Review of a minibinder designed against cyanobacterial thioredoxin

The target was thioredoxin from Cyanobacteriota: MVLLVNDRTFNQEVLQSPVPVLVNFEAPWCGLCRIIHPLLLQFQAQCDGEVKLVRINADDNFKLANTYRLKSLPTLILIENGAVKQRLEGFRGRDDLNSALAEIRNSYTKFAKSYTTSEAASVRK

The starting design was a 71-residue minibinder: QNHVKKLEMYKKKKSGSSEFERLTDGLDGLVIILYEKLQTMNAEEITKFVLKMLRSIYGDDYEYKVEVELN

Backbone model:
């Protein structure tokens, strides 16, 4: 389950989080939001608490949606130490999102760093 | 399915002799997002939804006006 956050819990769950937070702005009527949900569940499991995933219903949180200047749904915003580090928006489907999620996972999880080091060591020229 | 042809939003301070200020340019992102949802709504539903949004963003110190045209 992805934690649902609103105006009242945003400061505690996102801005004050000890780990980076990937914030998914969504809405019940958004088709692409439903399509990407399985990918976000998989990402959450793969990060094993090193990146926190939350969801915000833009339909019920217009002030947050306006504050972060959403232009489309879904919009995912990576927040670290209370600051926006990256925005994932305007993507057309799962493939664009998978690539961006993999980059975030590689940046913030220890398993990805181990794999990258091993791959680099095996390259021969 | 309803096709929203025009959506205009305005606010005016409740106090004083101010005039309605057009908000649509300041809400470009939310207007774009709302068009996806608004295609399933009639004019009354759109008006109520937008008024709720404006009160959430700007509060209760303003009067709001919403103009909707459907195809």
């Amino acid at each position: 389950m992805v934690l649902l956050v609103n105006d009242r819990t945003f400061n505690q769950e996102v801005l004050q989080s000890p780990v980076p937070v990937l914030v998914n702005f969504e809405a019940p009527w958004c088709g692409l939001c439903r399509i990407i949900h399985p990918l976000l569940l998989q990402f959450q499991a793969q990060c094993d608490g090193e990146v926190k995933l939350v969801r915000i219903n833009a339909d019920d949180n217009f002030k947050l949606a306006n504050t972060y200047r959403l232009k489309s749904l879904p919009t995912l915003i990576l927040i670290e130490n209370g600051a926006v580090k990256q925005r994932l928006e305007g993507f057309r489907g799962r493939d664009d999102l998978n690539s961006a999620l993999a980059e975030i996972r590689n940046s913030y999880t220890k398993f990805a760093k181990s794999y990258t080091t091993s791959e680099a060591a095996s390259v021969r020229k | 399915q309803n096709h929203v042809k025009k959506l205009e939003m305005y606010k005016k301070k409740k106090s004083g002799s101010s005039e309605f200020e057009r908000l649509t340019d300041g809400l470009d992102g939310l207007v774009i997002i709302l068009y996806e949802k608004l295609q399933t709504m009639n004019a009354e539903e759109i008006t109520k939804f937008v008024l709720k949004m404006l009160r959430s963003i700007y509060g209760d110190d303003y009067e709001y006006k919403v103009e909707v045209e459907l195809n």

All structures and outcomes here were predicted rather than measured, and real binding may differ.

The first mutant combined E36D and M53Q and ranked far worse than the start. On the binder's first helix, E36 had made no steady target contact, while M53 on the second helix had rested against target F62. The mutant could not be placed confidently. A polar glutamine may have suited that aromatic ring poorly, but neither swap was tested alone.

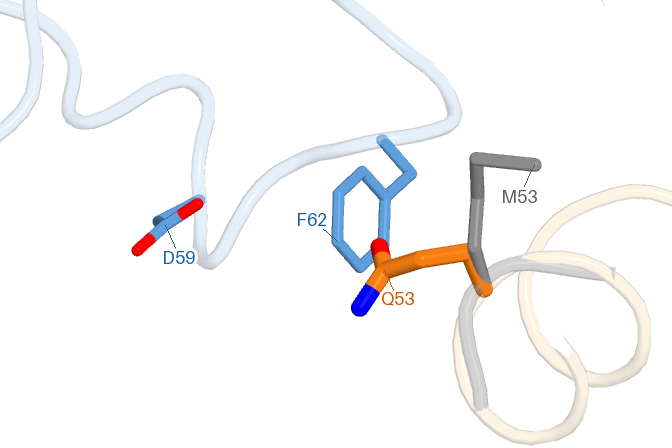
M53Q laid onto the earlier pose, with the old side chain gray, the new one orange, and target D59 and F62 blue. Throughout, dashed lines are the polar contacts of just the one model drawn; the text goes by what most predictions agree on, which may be fewer bonds.

K37A with S56T also ranked far worse, leaving no reliable pose. Binder K37, on the first helix, had formed a salt bridge with target D59, and S56, on the second, had touched target F62. Alanine cannot pair with a charge, though threonine's extra methyl group may have shared the blame.

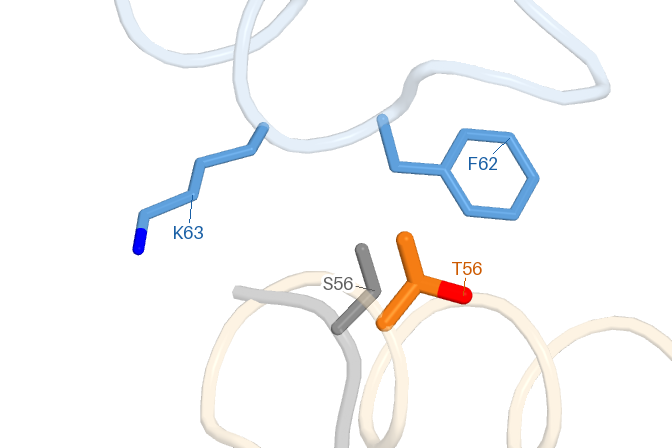
S56T beside target F62 and K63.

S56H alone ranked worse. The small serine had fitted against target F62, whereas histidine left the binder's placement uncertain. Its ring may have been awkward there.

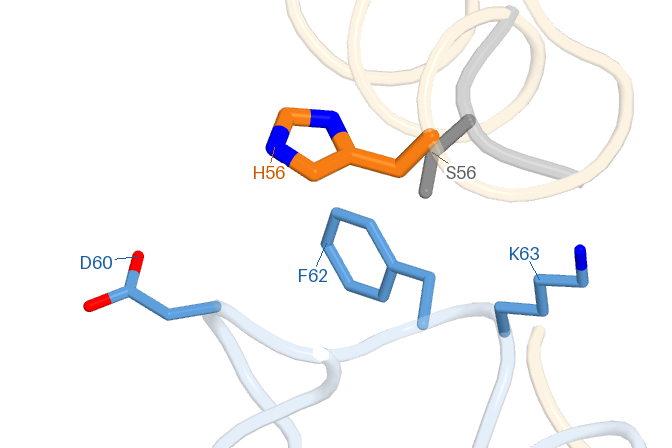
S56H near target D60, F62 and K63.

The charge reversal K37E ranked worse too, without a dependable pose. Glutamate replaced the lysine that had paired with target D59, plausibly turning attraction into repulsion.

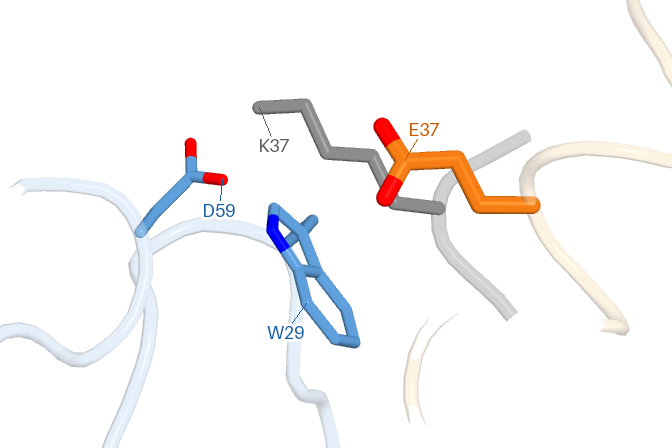
K37E with target W29 and D59.

With S56E, the ranking stayed about the same. Glutamate lay against target F62 as serine had, so the position could accommodate a longer, acidic side chain. The start remained the working design.

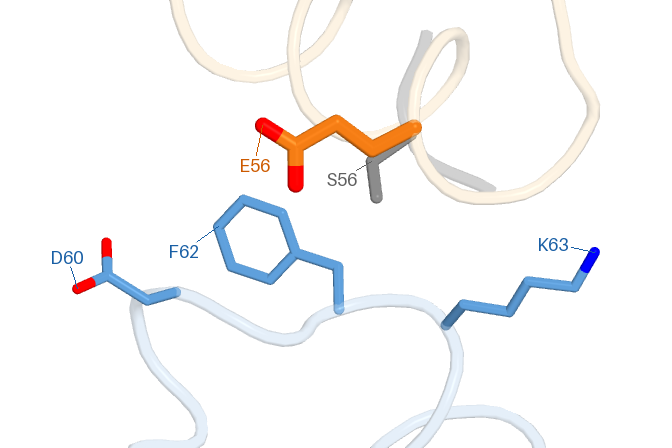
S56E alongside target D60, F62 and K63.

I32A together with F49H ranked better and became the working design. Binder position 32, on the first helix, only grazed target K71 before and after. On the second helix, H49 kept phenylalanine's contact with target F62 and added a hydrogen bond to target D59. Binder I33 lost its packing against target W29, as did K37 against D59, though the salt bridge survived. A polar ring serving both an aromatic and an acidic neighbor was a plausible source of the gain, but I32A may have contributed.

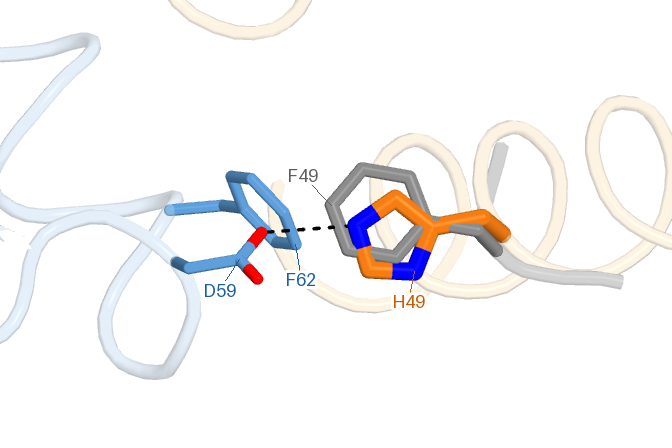
F49H next to target D59 and F62.

D25E ranked better again and was carried forward. Neither acid at this first-helix position made steady contact with the target, so the contacts did not explain the gain.

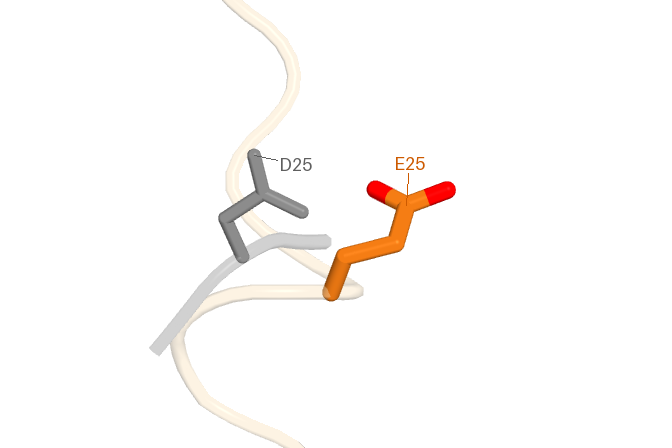
D25E, with no target residue close enough to draw.

K37R ranked worse than the working design. Like lysine, arginine lay against target W29 and formed a salt bridge with D59, but W29 now touched binder I33 instead of L34. The broader charged group may have disturbed nearby packing, suggesting that shape mattered as well as charge.

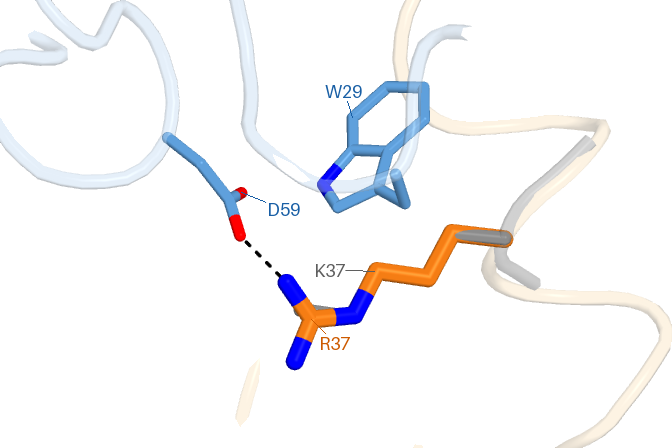
K37R beside target W29 and D59.

Shortening a first-helix leucine with L34A made the design rank far worse. L34 had reached both W29 and F62 of the target, whereas alanine held no steady contact. Binder H49 also lost its hydrogen bond to target D59, and renewed contact between binder I33 and W29 did not compensate. Leucine appeared to fill a hydrophobic space between the target's aromatic rings.

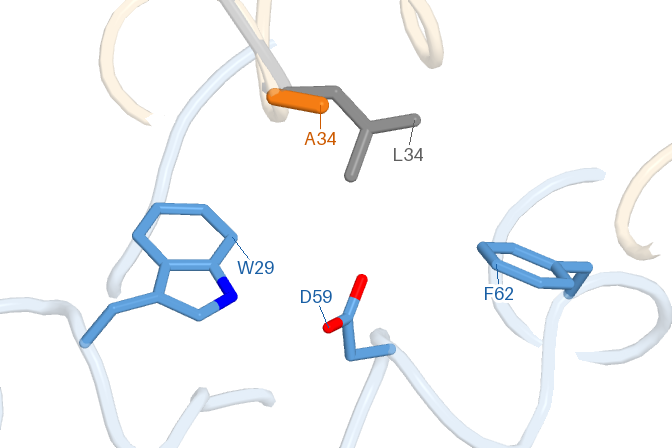
L34A among target W29, D59 and F62.

The mutant carrying L30W and I33T ranked far worse and had no trustworthy pose. On the first helix, L30 had sat against target A65 and N66, and I33 against the target loop from L70 to L73. Tryptophan may have been too bulky, or threonine too small and polar, but their effects could not be separated.

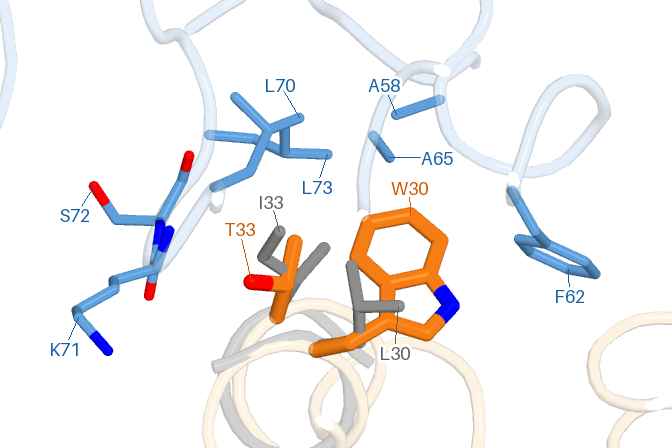
L30W and I33T with target A58, F62, A65 and L70 to L73.

I33L ranked worse. Leucine still touched target L70 and L73 but lost isoleucine's contacts with K71 and S72. Since these side chains are alike in size and hydrophobicity, the shifted branch probably fitted the loop less well.

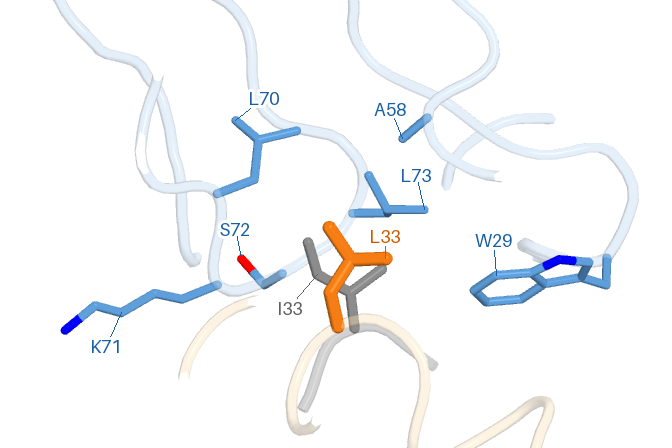
I33L near target W29, A58 and L70 to L73.

Pairing K37V with S56R gave a far worse ranking and no convincing placement. Valine could not supply lysine's salt bridge to target D59 and had less reach toward W29, while arginine put a large positive group where serine had met target F62. Either swap could have hurt, although every replacement of K37 had accompanied a decline.

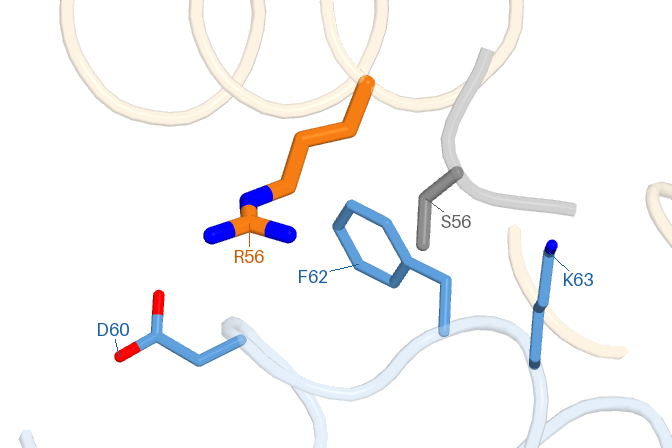
S56R by target D60, F62 and K63.

I33Y with S56E ranked better, and both swaps entered the working design. Tyrosine kept the contacts along target L70 to L73, reached A58 and A65, and hydrogen bonded to the backbone of A58. Its own backbone also bonded to that of target K71, while binder E56 stayed against target F62. Nearby, binder A32, L34 and K52 gained packing against target K71, D59 and F62, respectively, but binder L30 left target A65 and N66, and L34 left F62. Because S56E had been neutral earlier, tyrosine's reach was the likelier cause, though that test had used a different background.

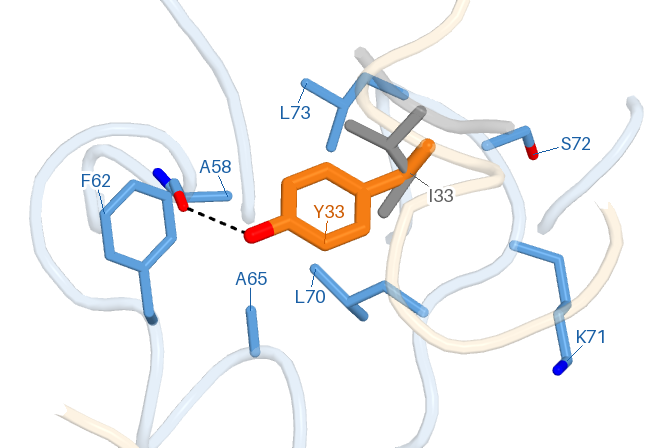
I33Y amid target A58, F62, A65 and L70 to L73.

T24K, in a binder loop, left the ranking essentially unchanged and was not kept. Neither residue steadily touched the target. The backbones of binder G26 and D28 gained hydrogen bonds to target R69, and binder K52 left target F62, with no evident net benefit.

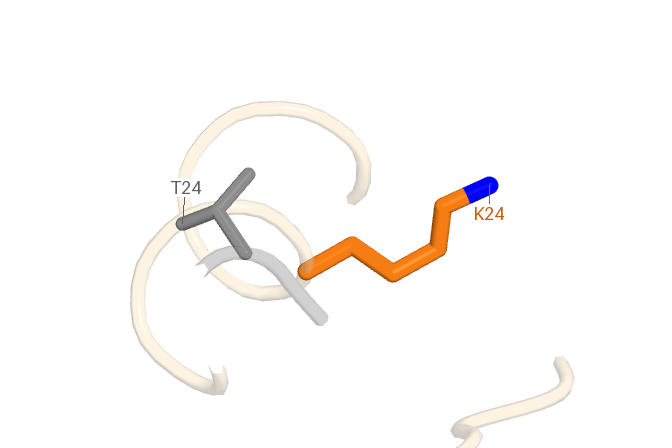
T24K, with the old binder laid onto the new pose and no target residue near enough to draw.

Y33M ranked better and was adopted. Methionine gave up the hydrogen bond to target A58 and the contact with A65, but kept the packing against A58 and L70 to L73 and the backbone bond with K71. Binder L30 returned to target A65 and N66 and also reached L70, while the packing gained earlier by binder A32, L34 and K52 disappeared. A flexible, unbranched side chain may have covered the loop while leaving L30 room to settle.

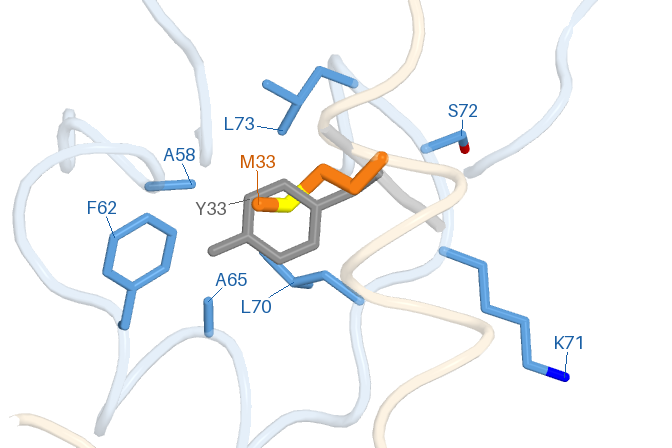
Y33M with target A58, F62, A65 and L70 to L73.

L34Y ranked far worse. Tyrosine still touched target W29 and F62 and added a hydrogen bond to the backbone of A58, and binder K52 regained F62. However, binder M33 lost target A58 and its backbone bond with K71, and binder L30 lost target L70. The larger ring seemed to make its new bond at the expense of its neighbors' fit.

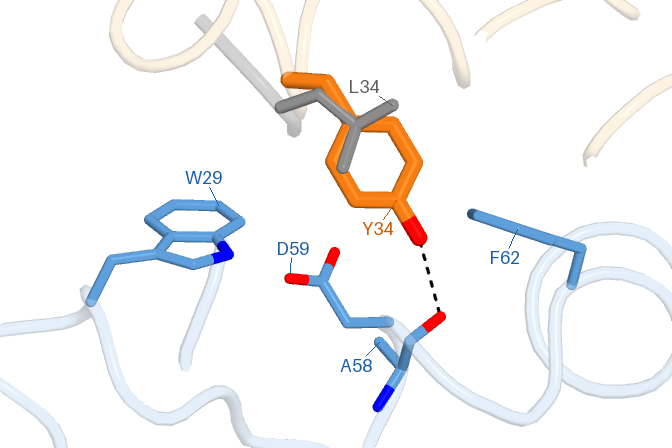
L34Y among target W29, A58, D59 and F62.

With E56H, the design ranked far worse. In the working design, glutamate had both touched target F62 and hydrogen bonded to its backbone, and histidine kept only the packing. Binder K52 lost a salt bridge with target D60, and binder L30 and H49 left target L70 and F62, respectively. A new hydrogen bond from binder E36 to the backbone of target G31 did not make up for this. Glutamate probably suited the start of the target helix better, since exposed backbone amides there tend to favor an acid.

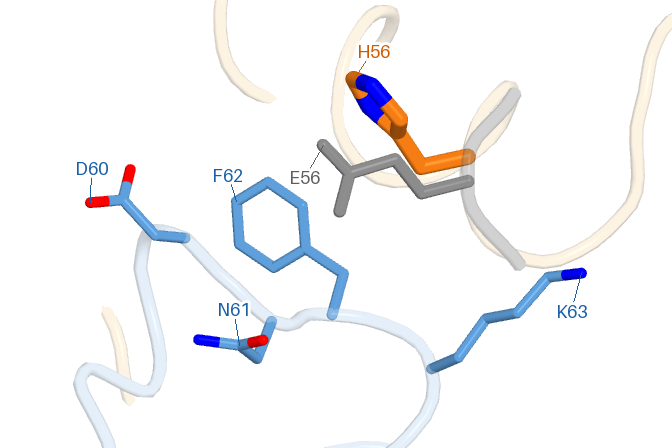
E56H beside target D60, N61, F62 and K63.

The best design overall carried D25E, I32A, I33M, F49H and S56E, and it ranked far better than the start, with a confidently predicted interface: QNHVKKLEMYKKKKSGSSEFERLTEGLDGLVAMLYEKLQTMNAEEITKHVLKMLREIYGDDYEYKVEVELN

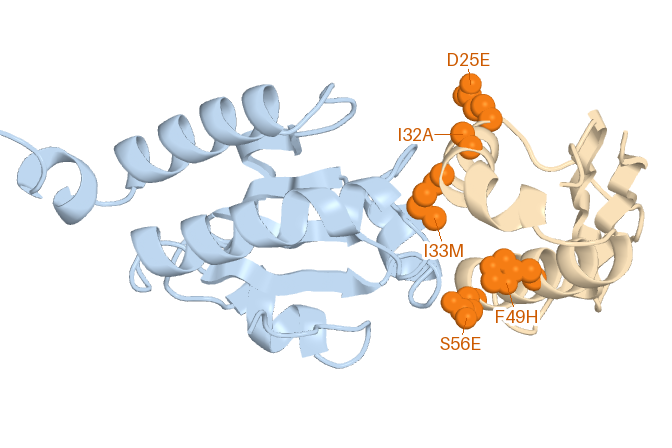
The final complex, with the target pale blue, the binder pale orange, and side chains that differ from the start as orange spheres.

The predictions favored a binder whose first helix laid well-fitted hydrophobic side chains against the target. Position 33 did best as methionine, spanning target A58 and the L70 to L73 loop with a backbone bond to K71. Position 34 favored leucine between target W29 and F62, and position 37 favored lysine, lying against W29 and paired with target D59. Binder L30 covered target A65, N66 and L70, though it was never changed alone.

On the second helix, the favored arrangement surrounded target F62 with binder H49, M53, E56 and I57. Polar links ran from H49 to target D59, from binder K52 to target D60, and from E56 to the backbone of F62. Support for H49 and M53 came only from paired swaps, K52 and I57 were never varied, and the benefit of E25 remained unexplained.

The predictions argued against alanine or tyrosine at binder position 34, glutamate or even arginine at 37, leucine at 33, and histidine at 56. They also suggested that an added hydrogen bond was a poor trade when it disrupted the surrounding packing.